Side-chain replacements in a minibinder for Arcpr_1116

The target was UPF0292 protein Arcpr_1116 from Archaeoglobales.

Target sequence: MINYGDFIKALEELIERARDGAVVLVEGRRDVKALRELGVEGKILPISNIPRAKLIELVEGDVIILTDWDEKGERLKREIFEKLLSNGVVADVSIRRKIFSAVNVTEVEDLAKLVFKLHTHPRPL

Starting binder: SEEEYFEFLLKFYRRYVSSQVWGYREAKREGEDPPETLEEVVRSAHEDFWRHLSEAFEESGQPEDFVRRVKPELERLEAEHLAAVRAEQ

In silico complex, binder last:
């Protein structure tokens, strides 16, 4: 079951954070495309396409990790979270949990389709 | 309410198209050479959005008068985006 209200609320939080300068880390280029389709602007970096050392150099301050809600995505989230922490950056992993707790898909690239398939009006923001 | 949903769709459309433009510009800044023009990106985003939305309207059974109300508003917004990208060139 999808909680569209919770999903839209979490998505709006993501959009606002990215607009305010947060860097969003996703697994691959297809996930970048999906977030653009959801209206996310700002810097979105595909982890699989960037060497780990380069990735750490590119991020400072506000970082959000948004990997797939599956075993591989969880391991990647933990790896990146720990590497960033070792470099003094505490990444946000709560938005990932809020999004995937509200929906029935497990991949970031599938999130954009959910907004188009609303059966009721979302709550106003 | 129907008015809240209507306003949500327009807001979502604006974000959808704007983020596609933002991504295209980012790709150009990064040294990529995407084959589309910026106007083609706007038009393609509009067509994709409408296709997805139309499918969702059919699935949910939205009244035809609501669907007919939404379509021209999205066309107006497309024209605004096209005008904006032309002015920047």
């Amino acid at each position: 079951m999808i909680n569209y209200g919770d999903f839209i609320k979490a998505l709006e939080e993501l959009i606002e954070r990215a607009r305010d300068g947060a860097v969003v880390l996703v697994e691959g280029r297809r996930d970048v495309k999906a977030l653009r389709e959801l209206g996310v602007e700002g810097k979105i970096l595909p982890i699989s396409n960037i060497p780990r050392a380069k990735l750490i150099e590119l991020v400072e301050g506000d970082v959000i990790i948004l990997t797939d809600w599956d075993e591989k995505g969880e391991r990647l989230k933990r790896e990146i979270f720990e590497k960033l922490l070792s470099n003094g950056v505490v990444a946000d992993v709560s938005i990932r949990r809020k999004i995937f707790s509200a929906v029935n898909v497990t991949e970031v690239e599938d999130l954009a389709k959910l907004v188009f398939k609303l059966h009721t009006h979302p709550r106003p923001l | 309410s129907e008015e809240e949903y209507f306003e949500f769709l327009l807001k979502f459309y604006r974000r959808y198209v704007s983020s596609q433009v933002w991504g295209y510009r980012e790709a150009k800044r990064e040294g990529e050479d995407p084959p589309e023009t910026l106007e083609e990106v706007v038009r393609s985003a509009h067509e994709d959005f409408w296709r997805h939305l139309s499918e969702a309207f059919e699935e949910s059974g939205q009244p035809e008068d609501f669907v007919r109300r939404v379509k021209p508003e999205l066309e107006r917004l497309e024209a605004e985006h096209l005008a904006a990208v032309r002015a920047e060139q």

Nothing here was measured: the structures were computed, and every statement about binding rests on a prediction.

The first step combined S18K in the binder's first helix with A56W in its second. S18 had only grazed target E41, while A56 lay against target F116. Computed binding went down sharply, and the variant could not be placed reliably on the target. Tryptophan may have been too bulky for the space beside F116, though the lysine could also have been responsible.

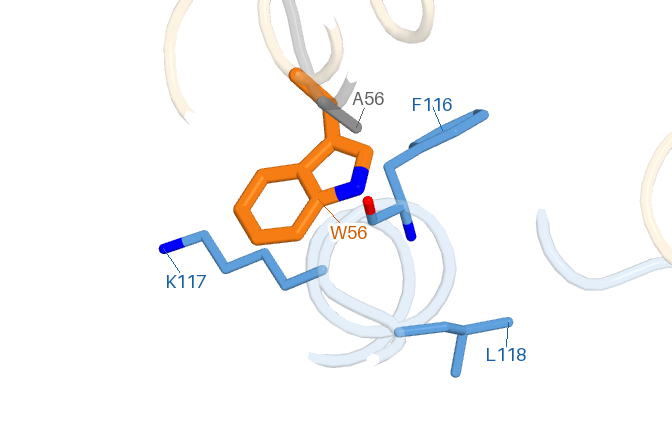
A56W near target F116, K117 and L118, with the old side chain in gray, the new one in orange and target residues in blue. In every panel, a dashed line is a polar contact in that particular model; the discussion ignores those that don't recur across predictions.

Next came S1T, at the binder's N-terminus, where the serine had no stable contact with the target. Predicted affinity decreased. The threonine made no stable contact either. Elsewhere, binder A56 and F57 picked up target T120, binder S60 met target H121, and binder F8 lost target L118. These distant shifts did not clearly explain the result.

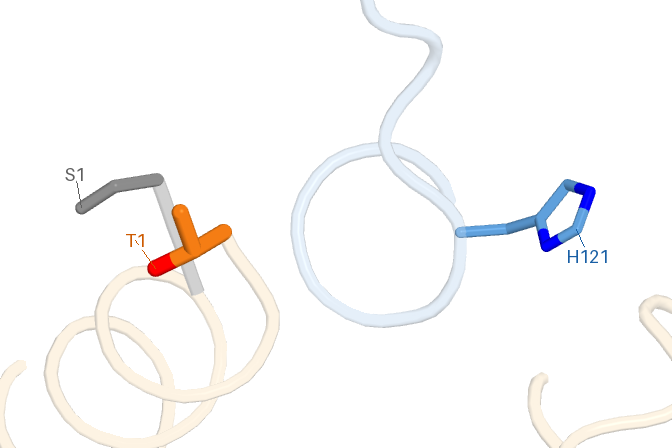
S1T, shown with target H121.

Step 3 paired E2N with G23F, both in the first helix. E2 had brushed target H121, and G23 had been just within reach of target R36. The result was a large decrease in predicted affinity, with no dependable binding mode. A phenyl ring in place of glycine could have crowded R36, but its effect was not separated from that of E2N.

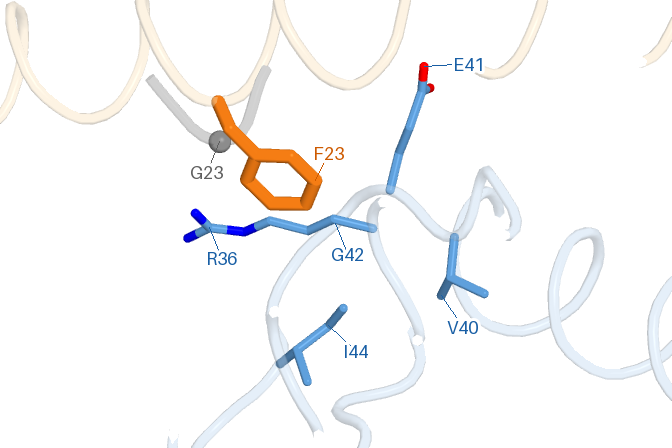
G23F among target R36, V40, E41, G42 and I44.

Q20S shortened a first-helix glutamine that lightly touched target R36 and E37. Computed binding went down, and the position of the binder became uncertain. Serine was probably too short to reach these residues, suggesting that even a light contact there was useful.

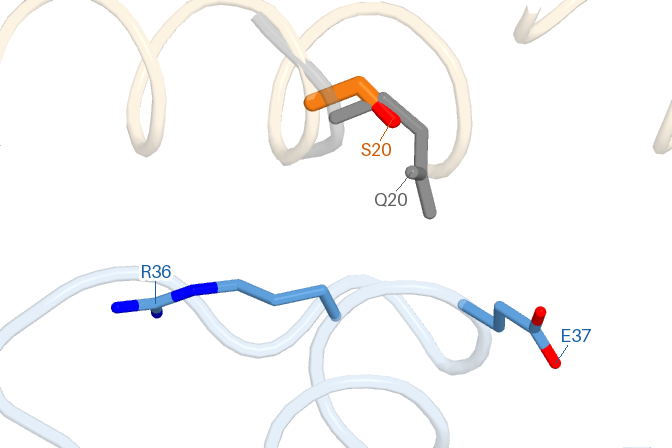
Q20S beside target R36 and E37.

In step 5, F49Y added a hydroxyl to a second-helix ring that rested on target F116. Predicted affinity fell below that of the running best, still the starting design. The tyrosine kept the F116 contact but showed no new hydrogen bond to the target. Its polar group may have been an unrewarded burden in a nonpolar spot.

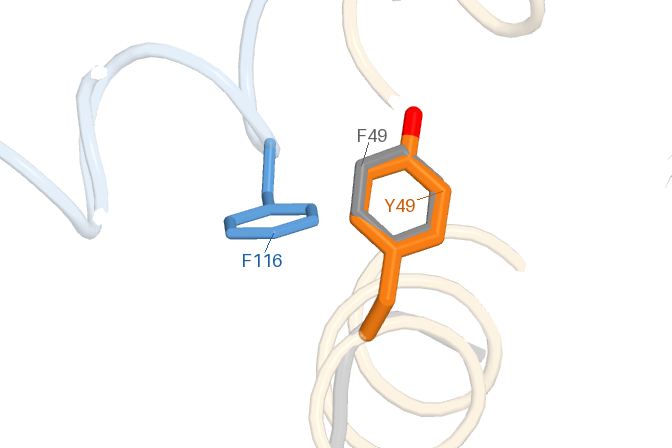
F49Y next to target F116.

E4D and H52W followed. E4, in the first helix, had no regular partner on the target, whereas H52, in the second, leaned on target F116. Computed binding went down a long way. No trustworthy arrangement of the complex emerged. The broad indole may have fitted poorly beside F116, and aspartate, a weaker helix former than glutamate, may have added to the cost.

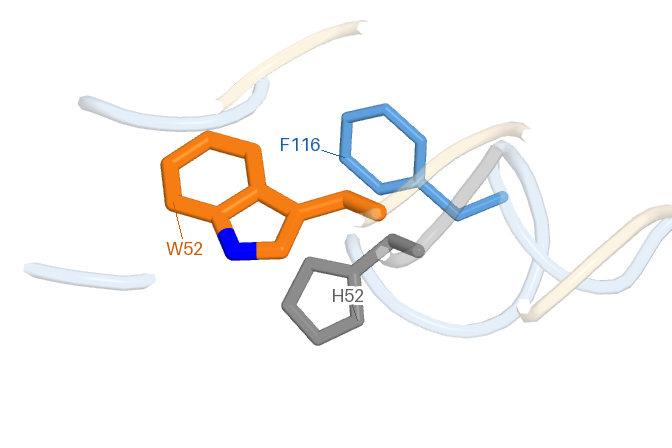
H52W alongside target F116.

Step 7 was W22H alone. This first-helix tryptophan had covered target R36, E41 and G42. With the replacement, predicted affinity decreased, and the binder no longer docked convincingly. The smaller, more polar histidine presumably offered too little surface to lie across the arginine side chain and the neighboring loop.

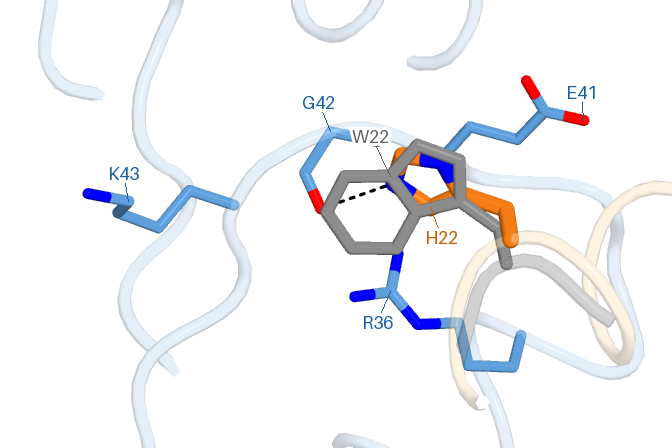
W22H with target R36, E41, G42 and K43.

Y5L and R15I came together in the first helix. Y5 had made no consistent target contact. R15 had formed a salt bridge with target E12 and lain against target I15, although it also sat near the like-charged target R19. Predicted affinity decreased greatly, and the placement was unreliable. Isoleucine could not keep the salt bridge, a loss that plausibly outweighed any relief of repulsion, but Y5L may have contributed.

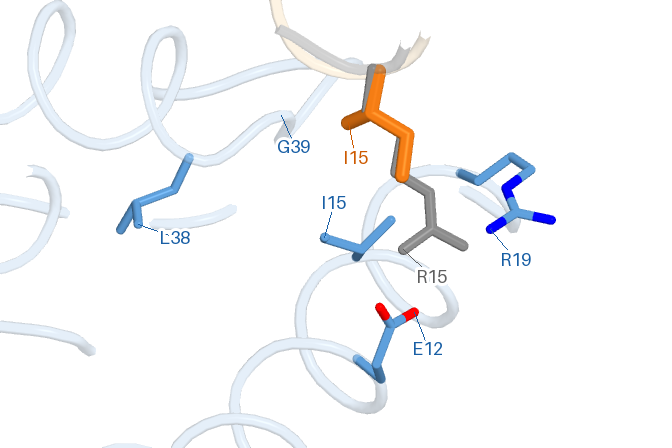
R15I laid onto the earlier design's pose, with target E12, I15, R19, L38 and G39.

Step 9 joined E26S to H52I. E26, in the first helix, had lacked a steady partner, and H52 had touched target F116. There was a steep drop in computed binding. The model gave no firm placement from which to read contacts. A short, beta-branched isoleucine may have met F116 poorly, or serine may have weakened the first helix.

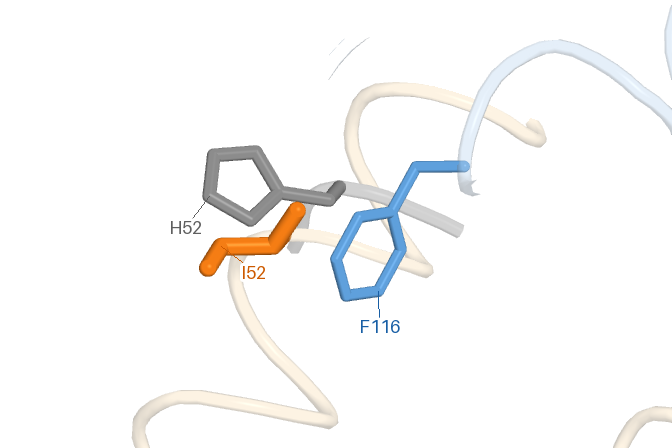
H52I close to target F116.

S18T and E32D were both conservative replacements. S18 had skimmed target E41, and E32, in a binder loop, had no lasting target contact. Computed binding went down, leaving the binding mode in doubt. The original contacts offered little explanation for this.

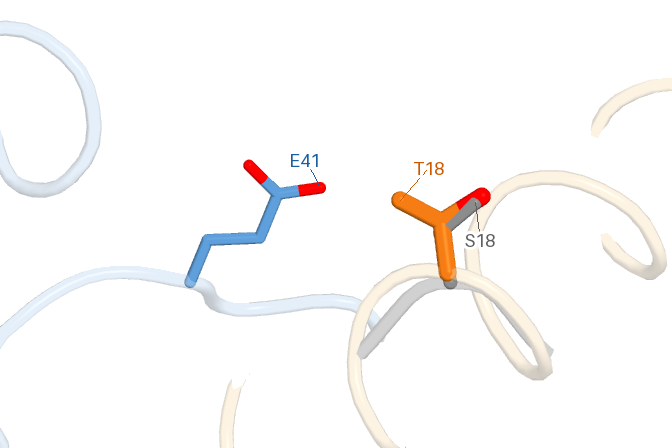
S18T near target E41.

Step 11, F12Q, changed a first-helix phenylalanine nestled against target L38, V115 and F116. Predicted affinity decreased. The glutamine still touched V115 and gained a hydrogen bond to the backbone of L38, but it no longer lay against F116, and binder Y16 lost F116 too. One hydrogen bond apparently could not make up for the lost hydrophobic packing.

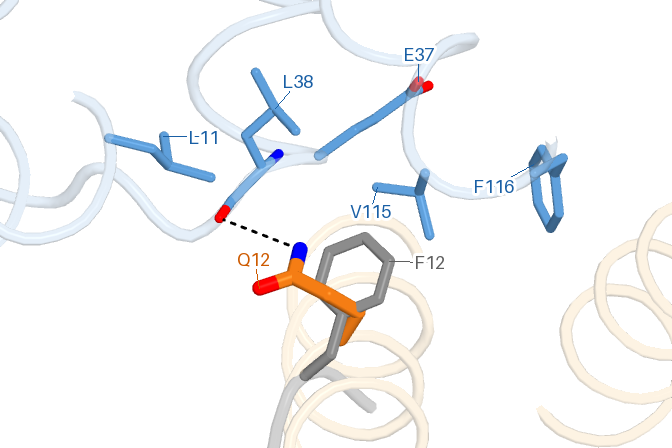
F12Q surrounded by target L11, E37, L38, V115 and F116.

E26F then put an aromatic ring where the glutamate had made no stable target contact. Computed binding went up, and this variant became the running best. F26 lay against target K43, while binder A56 moved from target F116 to T120, which binder S60 also reached. The ring probably extended the interface by covering the lysine's hydrocarbon stem, something neither the glutamate nor the earlier serine was suited to do.

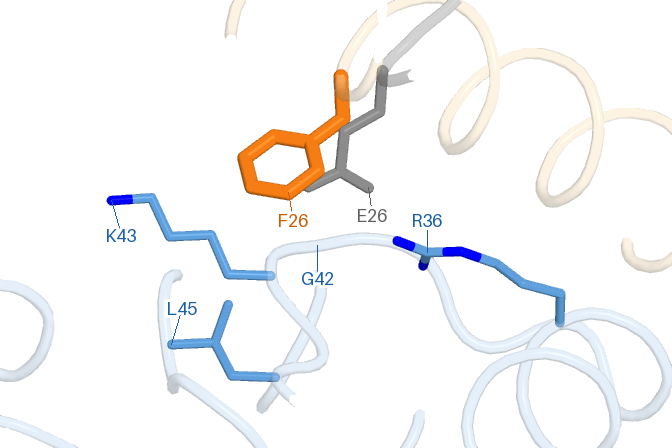
E26F with target R36, G42, K43 and L45.

With F26 in place, step 13 tried W22R and F57L. W22 now touched target K43 as well as R36, E41 and G42, while F57, in the second helix, had marginal contact with target T120. Predicted affinity decreased steeply, and no credible docking was found. Arginine removed the aromatic face and brought positive charge near R36 and K43. That was a likely cause, though F57L was never tested alone.

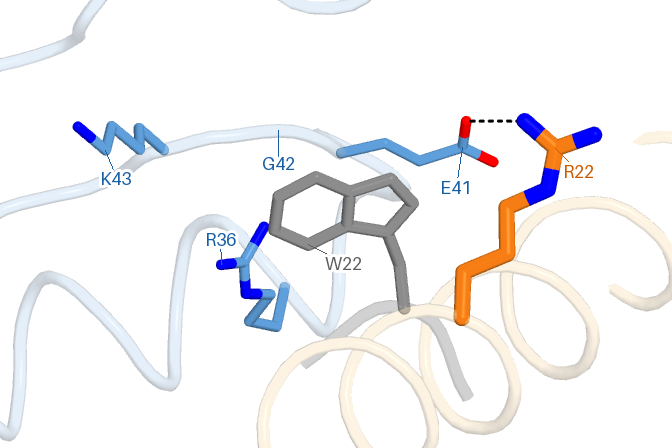
W22R facing target R36, E41, G42 and K43.

Step 14 combined Q20L and H52R. Q20 had been at the fringe of target R36 and E37, and H52 had sat against target F116. Predicted affinity increased, so both replacements were carried forward. L20 rested on R36, and R52 formed a salt bridge with E37 while keeping the F116 contact, although binder F12 lost target L38. Leucine offered more nonpolar surface than the earlier serine, and arginine supplied a charge that tryptophan and isoleucine lacked. Either or both could have produced the gain.

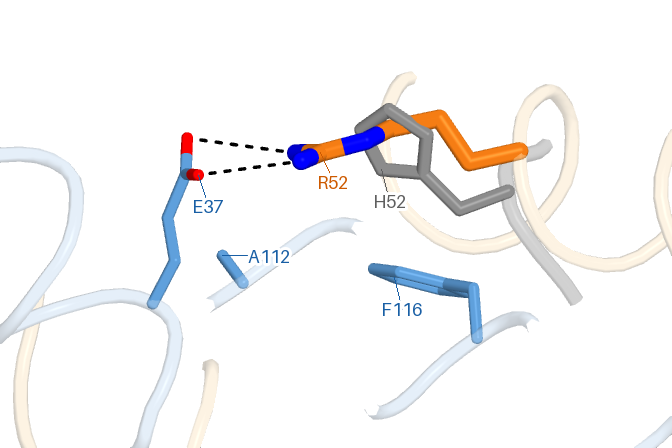
H52R with target E37, A112 and F116.

L9M and F49A were made next. L9, in the first helix, had no persistent target contact, while F49 lay on target F116. Computed binding went down heavily, with no well-defined complex. Removing the ring probably left a gap beside F116. Taken with F49Y, this suggested a preference for a large, wholly nonpolar side chain, although the methionine's share was unknown.

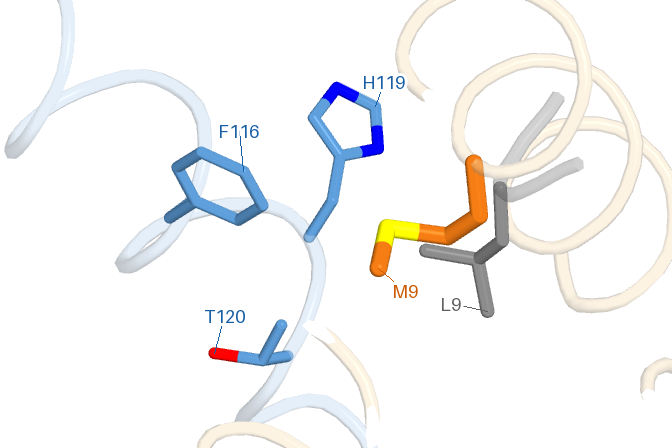
L9M near target F116, H119 and T120.

Step 16 brought S19G and W22Y to the first helix. S19 had hydrogen-bonded to the backbone of target R36 and touched R36 and G39, and W22 had spanned target R36, E41 and G42. Computed binding went up, and the pair joined the running best. G19 barely reached its old neighbors, but Y22 kept the tryptophan's contacts and added a hydrogen bond to the G42 backbone. Binder R15 gained target G39, and binder L20 shifted from R36 to E37. Tyrosine, unlike histidine or arginine, may have combined enough aromatic surface with a well-placed polar group, and glycine may have let the helix settle closer. The two effects were not separated.

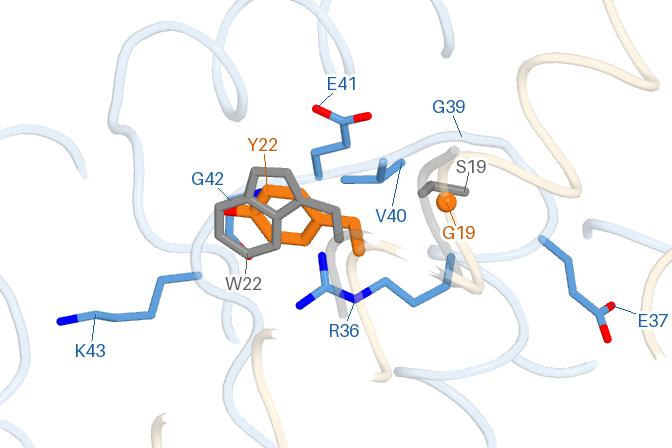
W22Y and S19G with target R36, E37, G39, V40, E41, G42 and K43.

Step 17 was R52F with L53F. Both old residues touched target F116 from the second helix, and R52 also paired with target E37. Predicted affinity decreased, and the running best stood. Both phenylalanines contacted F116, as did binder A56 again, and binder F8 gained target I8. However, the E37 salt bridge disappeared, and binder R15 lost target G39. Extra aromatic surface seemingly failed to repay the lost charge pair, though crowding by F53 was also possible.

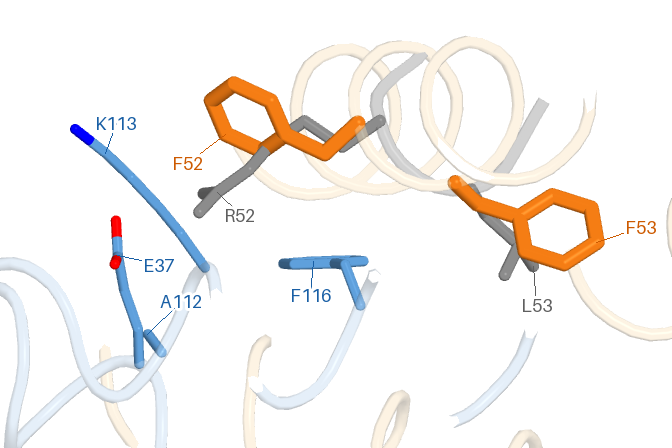
R52F and L53F beside target E37, A112, K113 and F116.

The best design overall was the one from step 16, carrying S19G, Q20L, W22Y, E26F and H52R. Its predicted affinity was far above that of the starting design, and its interface was modelled with confidence.

Final binder: SEEEYFEFLLKFYRRYVSGLVYGYRFAKREGEDPPETLEEVVRSAHEDFWRRLSEAFEESGQPEDFVRRVKPELERLEAEHLAAVRAEQ

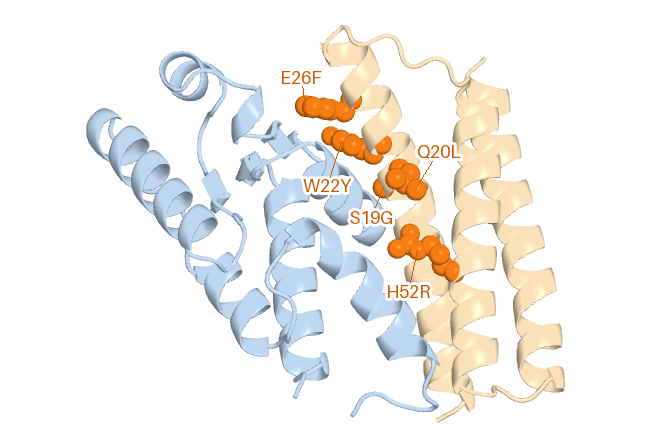
The whole final complex, with the target in pale blue, the binder in pale orange and side chains that differ from the start as orange spheres.

The predictions favored a largely hydrophobic cover for the target helix bearing V115, F116 and L118. Binder F12, Y16, F49, R52 and L53 gathered around F116, F8 covered V115 and L118, and Y5 reached target H119. Phenylalanine was preferred at binder positions 12 and 49, where more polar replacements lowered computed binding even on their own.

Around target R36 to K43, the models favored tyrosine at binder position 22, for its ring and backbone hydrogen bond, and phenylalanine at 26, against K43. E26F was the only gain traced to a single replacement. Leucine at 20 and glycine at 19 belonged to favorable pairs. Complementary charges completed the interface, with binder K11 and R15 paired to target E12, binder R52 to target E37, and binder E32 to target R29.

The predictions argued against serine at binder position 20 and histidine at 22. Less certainly, since these came in pairs, they also disfavored arginine at 22, removing the charge at 15 or 52, trimming the ring at 49, and adding bulky aromatics at 23, 52, 53 or 56.